Mutating an antibody Fv against a phage structural protein

The target, from a structural protein of an unclassified Caudoviricetes phage, has the sequence: MSSLPEVKDALYSHLLTLWADKTPVVLDNEANNSEPAEWIRAVIIPLDGAQTTLGRRGNRKYTRAGTIIVSVFTKRGEGSAQADKWAEEIRGMFEGNRVGPAWFLECEVRSIGEDGSYYQVNVDCTFNYEEMK

The starting Fv is: VH: EVQLQESGAELVRPGTSVKMSCKAAGYTFKYYFMGWVKQRPGHGLEWIGDIFPYLGFTNYNEKFKGKATLTADTSSSTAYMQLSSLTSEDSALYYCARTSKLAYGAFDYWGQGTLVTVSA VL: DIVMTQSPASLSASVGETVTITCRASENIDDYFTWYQQKQGKSPQLLVYNADNLYEGVPSRFSGSGSGTQFSLKINSLQPEDFGSYYCQHNDYYTSTFGTGTKLEIK

This is the structural model for those sequences.
Amino acid sequence: MSSLPEVKDALYSHLLTLWADKTPVVLDNEANNSEPAEWIRAVIIPLDGAQTTLGRRGNRKYTRAGTIIVSVFTKRGEGSAQADKWAEEIRGMFEGNRVGPAWFLECEVRSIGEDGSYYQVNVDCTFNYEEMK
Amino acid sequence: EVQLQESGAELVRPGTSVKMSCKAAGYTFKYYFMGWVKQRPGHGLEWIGDIFPYLGFTNYNEKFKGKATLTADTSSSTAYMQLSSLTSEDSALYYCARTSKLAYGAFDYWGQGTLVTVSA
Amino acid sequence: DIVMTQSPASLSASVGETVTITCRASENIDDYFTWYQQKQGKSPQLLVYNADNLYEGVPSRFSGSGSGTQFSLKINSLQPEDFGSYYCQHNDYYTSTFGTGTKLEIK
């Protein structure tokens, strides 16, 4: 059974391992003072879960839900191909996979379009994990 | 091209501690879990734990909690393992091994091993 | 804790024979399963990842199979360099367990 901080560490480690040095990566609203040509951002948004097993006091299992949102930023005015390719790679990292204590359902790829100096695509991946209380 | 160079053999007394190192080259050290594996002569392999250097995130085999401490220095691309309160059961060959991107927890490159001998 | 049990513990075979070694997990581990080869005096080497994918450079006479709780490594037409020890592993993001090992000896 895992806590949300442990799940976050697992999911961010997974992303960083597979993404490596392709672009700069910004996590959890960290400040980004550089203006790289291309980069990604990842944020984990927890959602409420429901009790999924019957248990005695202190032995109840809760299935918690959350979403990891990975935003892909590529250079404005160069079309969508690179962002779409990277978004599909990111979807493949999560969709249908077990990552540490979390298991992923479907990911949704959403084109956001131009945002300042960048073209943006988001990959929203919903996961579940279990917590004992 | 990927190379993991472990520190040299250690001859130590019971009750003391030892710290060994694993210097990595040929890849981006901070973005790969570095695992540690124990092998006693003539015995099998036993996973101790791993560390993700960029985040300082560690996982330990429950058997080795309190025995092993994993650290990493990203500026020198070096992982460390310290073993405390040594006994004769800690005499073993200790490998560092890099986790593959192909499968979590699978080790694709291994160091040559650090032999630890605990002797009175 | 997941326990990985290999069989046989020791196996004698001749060059040219085909052998199969097995590994059983104490609970379902899907395909989070890896095979390693360790030659005498050397570090382990990755053979098969995700139960049935050959690592780059591994000869095609090796094949892995299985999922869930039962896994096998098959070696067709043994070569002299294939003798040594073989280890299975359940490998997951947070934890790992090695099997007990199988020693493959020349007959």

Binder residues are marked VH or VL and numbered sequentially along each chain, and unmarked residues belong to the target. All structures and outcomes here are computed, and every verdict on binding rests on a prediction of the interface, not a measurement.

The site is a helical face running from E6 to T17, together with the loop residues A20, D21, G100 and P101. At the start, VH F33, F52, Y54, L55 and F57 cover the helix, VH T28 and Y31 reach D21, and VL Y93 and Y94 lie against G100. Each mutant is made from the best design so far, the incumbent, and compared with it.

The first mutation is VL Y94S, in CDR-L3. The tyrosine packs on G100 and P101 and hydrogen bonds to the backbone of E6. Predicted binding is weaker, and the mutant has no reliable pose. Serine keeps a hydroxyl but is probably too short to reach the same partners.

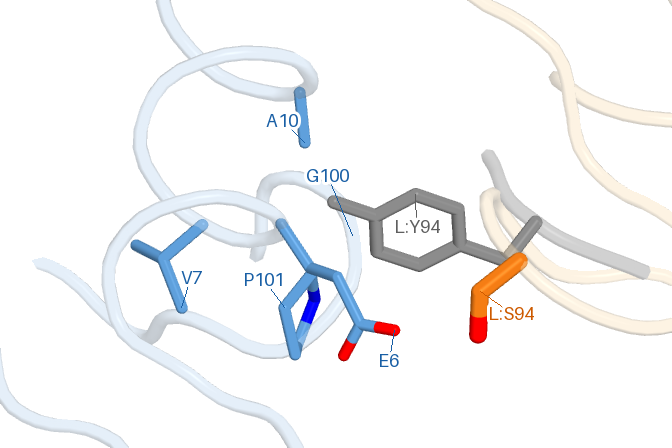
VL Y94S near E6, G100 and P101, with the old side chain gray, the new one orange and target residues blue. Here and below, any dashes link polar atoms that lie close in one sampled model; some don't hold up in repeat predictions, and the text doesn't count them.

VH L102D changes a CDR-H3 leucine that has no steady contact with the target. Predicted binding is stronger, and this mutant becomes the incumbent. The aspartate makes no steady contact either, but VL Y94 gains a hydrogen bond to the A10 backbone while VL Y93 leaves G100. Any benefit is presumably indirect, perhaps through loop shape or charge.

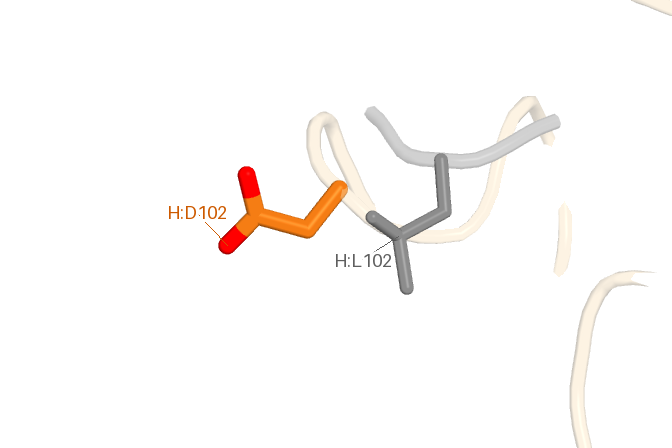
VH L102D, with no target residue close enough to draw.

VL Y94N replaces the tyrosine, which now packs on A10 and G100 as well as bonding to the A10 backbone. The result is far weaker predicted binding, with no trustworthy pose. Like serine, asparagine is polar but may lack the necessary reach.

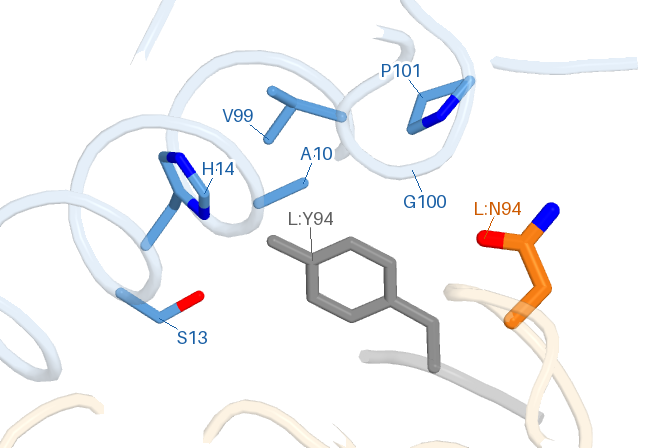
VL Y94N laid onto the earlier design's pose, near A10, G100 and P101.

VL Y94K exchanges the same tyrosine, on A10 and G100, for lysine. Predicted binding is about unchanged, so the incumbent stays. The lysine forms a salt bridge with E6 and the pose shifts. VH Y31 and Y32 gain contacts with T17, and VH Y31 trades A20 for D21, while VH T28 loses its hydrogen bond to D21 and VH F57 leaves A10. A long side chain that reaches an acid can apparently compensate for the lost ring.

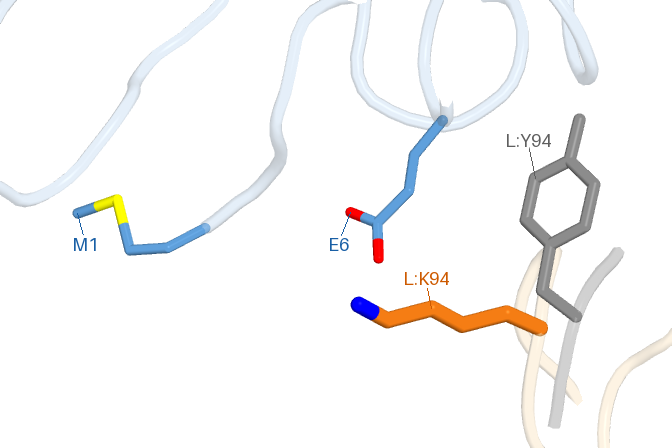
VL Y94K near M1 and E6, with the old binder laid onto the new pose.

In CDR-H1, VH Y31N alters a tyrosine that rests on L16 and A20. Binding is predicted to be much weaker, and no convincing pose emerges. A small amide is probably a poor cover for these nonpolar side chains.

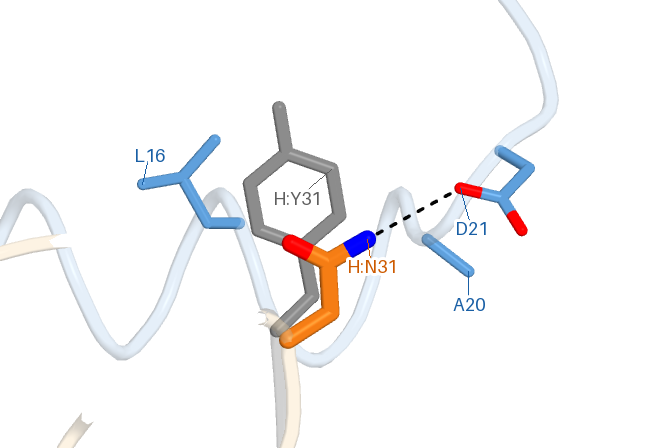
VH Y31N beside L16, A20 and D21.

VH K101Q removes a CDR-H3 lysine that packs on T17 and forms a salt bridge with D21. Predicted binding weakens sharply, and the placement of the Fv becomes uncertain. Glutamine keeps much of the length but none of the charge, which suggests that the charge matters.

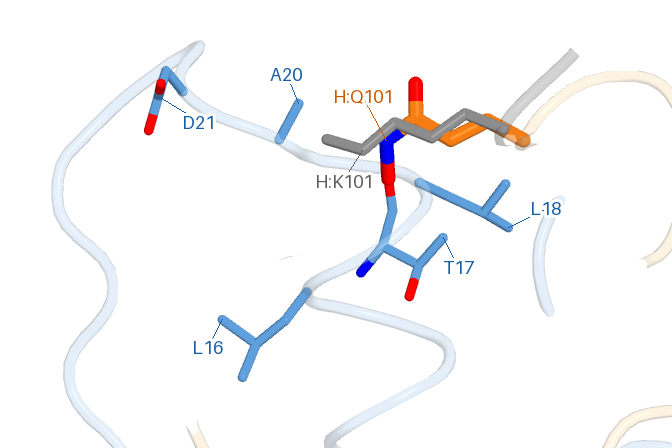
VH K101Q near T17, L18 and D21.

VH K101L puts leucine in place of that lysine, the partner of T17 and D21. This mutant too is far weaker in predicted binding and lacks a reliable pose. Hydrocarbon alone seems no substitute for the long, charged side chain.

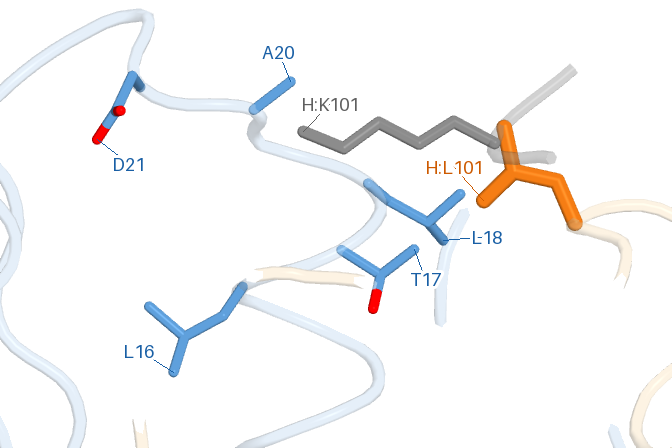
VH K101L near T17, L18 and D21.

VH D102K reverses the charge of the aspartate, which has no steady target contact. Much weaker predicted binding follows, without a dependable pose. Contacts do not explain this, but the order of aspartate, then leucine, then lysine is consistent with a preference for negative charge beside VH K101.

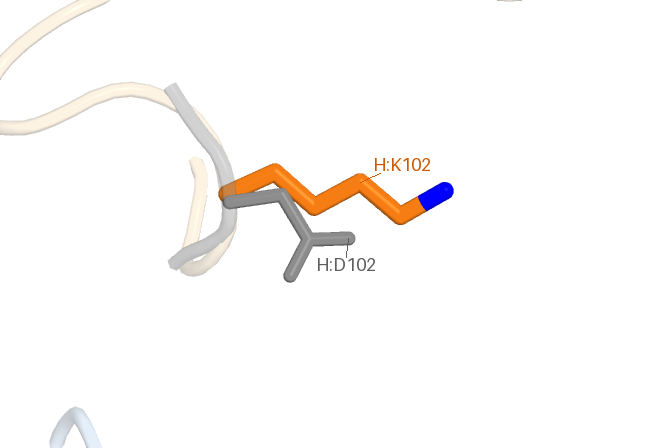
VH D102K, with no target residue within drawing range.

VH Y31H substitutes histidine for the tyrosine on L16 and A20. The prediction is for far weaker binding, and the pose is unresolved. A ring is evidently not enough, and histidine may be too polar for this patch.

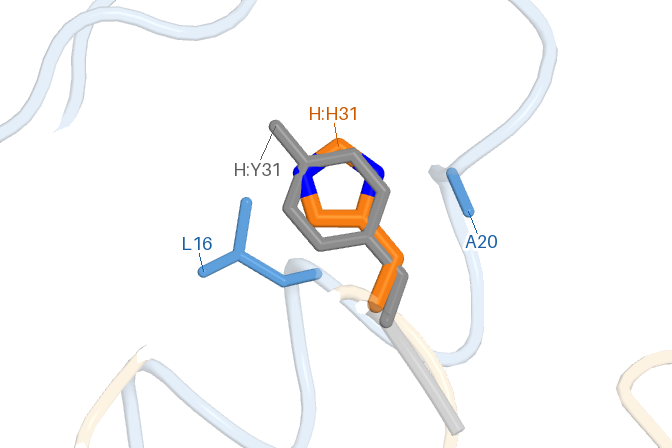
VH Y31H beside L16 and A20.

In CDR-H2, VH F57I replaces a phenylalanine lying on D9 and A10. Predicted binding strengthens, making this the new incumbent. Isoleucine touches only D9, and the pose shifts. VH Y31 gains a backbone hydrogen bond to T17, VH Y32 packs on T17 and VH L55 on L16, while VL Y94 loses its A10 hydrogen bond and its contact with G100. The smaller side chain may let the heavy chain settle better along the helix.

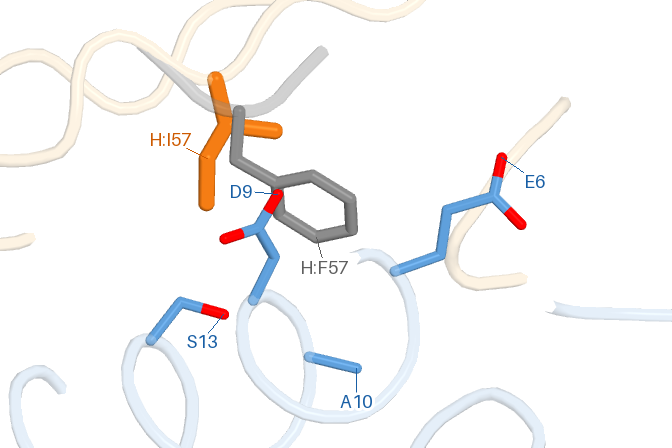
VH F57I beside E6, D9, A10 and S13.

VH Y31L changes the tyrosine that packs on L16 and A20 and now bonds through its backbone to T17. Predicted binding is weaker, so the tyrosine stays. Leucine preserves these contacts and also touches D21, but VH T28 loses its hydrogen bond to D21. Leucine seems to suit the nonpolar patch, and the cost may lie in that lost bond.

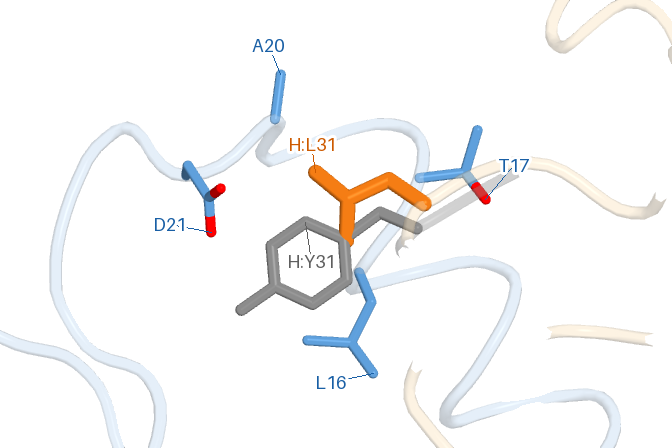
VH Y31L among L16, T17, A20 and D21.

VH A106I enlarges a CDR-H3 alanine with no steady target contact. The mutant has stronger predicted binding and takes over as incumbent. Isoleucine also stays off the target, but VH Y104 now packs on G100. The added bulk may support the loop in a shape that presents this tyrosine.

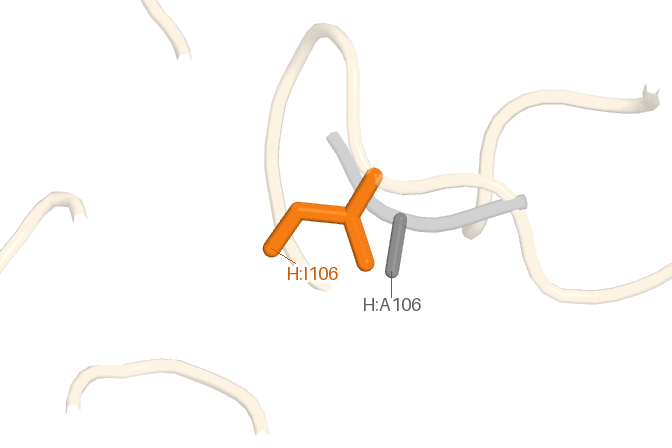
VH A106I, with no target residue near enough to show.

VH K101L is tried on this incumbent, where the lysine packs on L18 and shows no salt bridge. Predicted binding is far weaker, with no credible pose. The bridge to D21 therefore cannot be the whole explanation for the lysine's value.

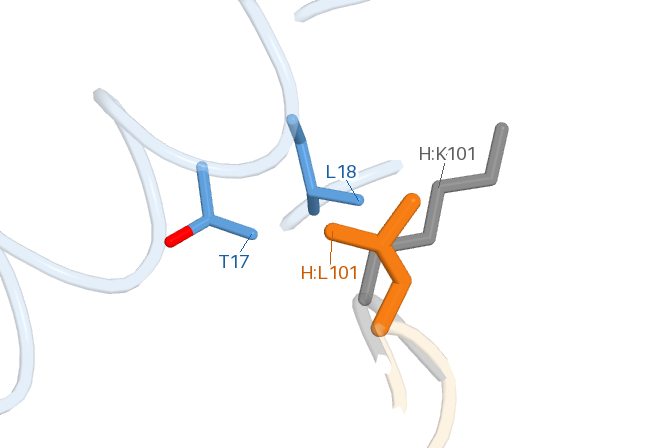
VH K101L beside T17 and L18.

VH Y31L is also repeated, with the tyrosine now touching L16, A20 and D21 and retaining its backbone bond to T17. This time predicted binding is stronger, and the mutant becomes the incumbent. Leucine keeps all these contacts, and VH K30 gains a salt bridge with D21. The two leucine mutants differ only by VH A106I, so the effect appears to depend on background, perhaps on whether D21 gains or loses a polar partner.

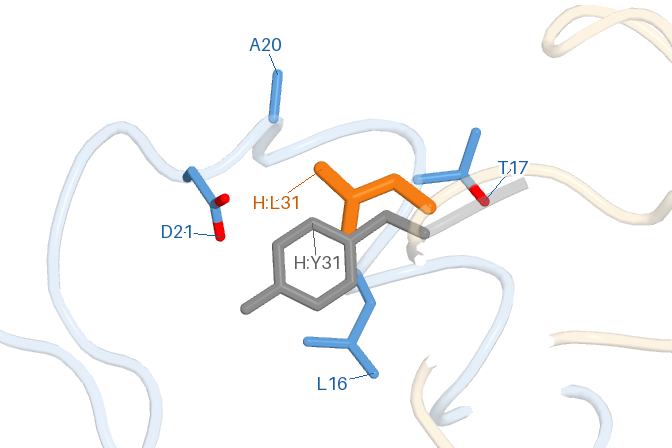
VH Y31L in the VH I106 background, among L16, T17, A20 and D21.

VH I57P introduces proline where isoleucine packs on D9. Predicted binding becomes much weaker, and no reliable pose is found. Proline restricts the backbone and lacks an amide hydrogen, so it may distort CDR-H2.

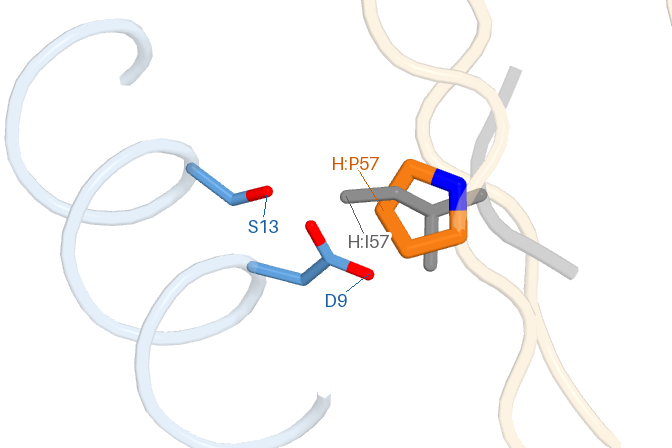
VH I57P beside D9 and S13.

VH K101L is made in the VH L31 background, with the lysine still against L18. The outcome is far weaker predicted binding. Here a pose survives, in which leucine packs on T17 instead and VH Y32 loses its contact with T17. Lysine's reach, or its charge near this acidic target, may be what leucine cannot supply.

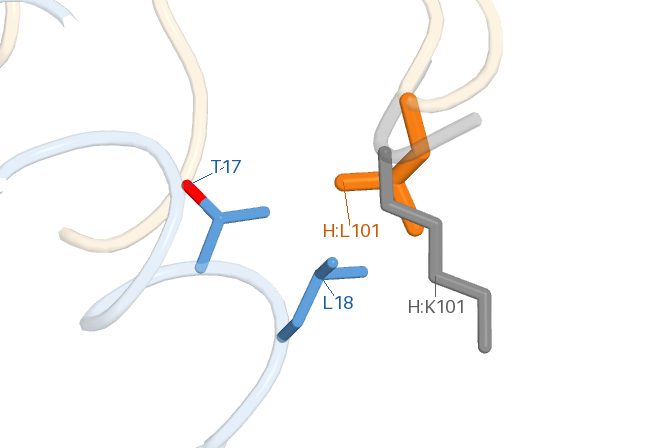
VH K101L in the VH L31 background, beside T17 and L18.

The best design carries VH Y31L, F57I, L102D and A106I. Its predicted binding is far stronger than that of the starting Fv, and its interface is modelled with confidence.

Its sequence is: VH: EVQLQESGAELVRPGTSVKMSCKAAGYTFKLYFMGWVKQRPGHGLEWIGDIFPYLGITNYNEKFKGKATLTADTSSSTAYMQLSSLTSEDSALYYCARTSKDAYGIFDYWGQGTLVTVSA VL: DIVMTQSPASLSASVGETVTITCRASENIDDYFTWYQQKQGKSPQLLVYNADNLYEGVPSRFSGSGSGTQFSLKINSLQPEDFGSYYCQHNDYYTSTFGTGTKLEIK

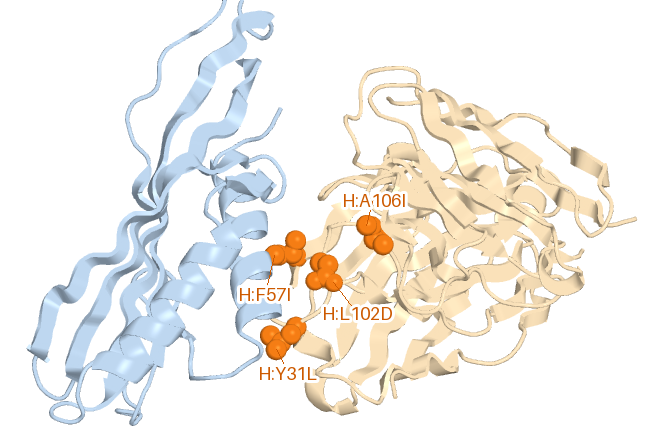
The final complex, with the target pale blue, the binder pale orange and side chains that differ from the start as orange spheres.

The predictions favor a binder that covers the helix with nonpolar and aromatic side chains. VH L31, F33, F52, Y54 and L55 together cover Y12, S13, L16, A20 and nearby L27, while VH Y32 and the backbone of VH L31 meet T17. Position VH 31 takes tyrosine or leucine, depending on background, and VH 57 does best with isoleucine against D9. Tyrosines at VH 104, VL 93 and VL 94 cover V99 through P101, and the VL pair also bond to the helix backbone. At the edges, charges pair up, VH K30 with D21 and VL D92 with R98, although neither binder position was mutated.

The predictions also favor lysine at VH 101, supported by aspartate at VH 102 and isoleucine at VH 106, even though the latter two make no steady target contact. They argue against short polar residues at VL 94, where lysine is tolerated, and against asparagine or histidine at VH 31, proline at VH 57, glutamine or leucine at VH 101, and lysine at VH 102.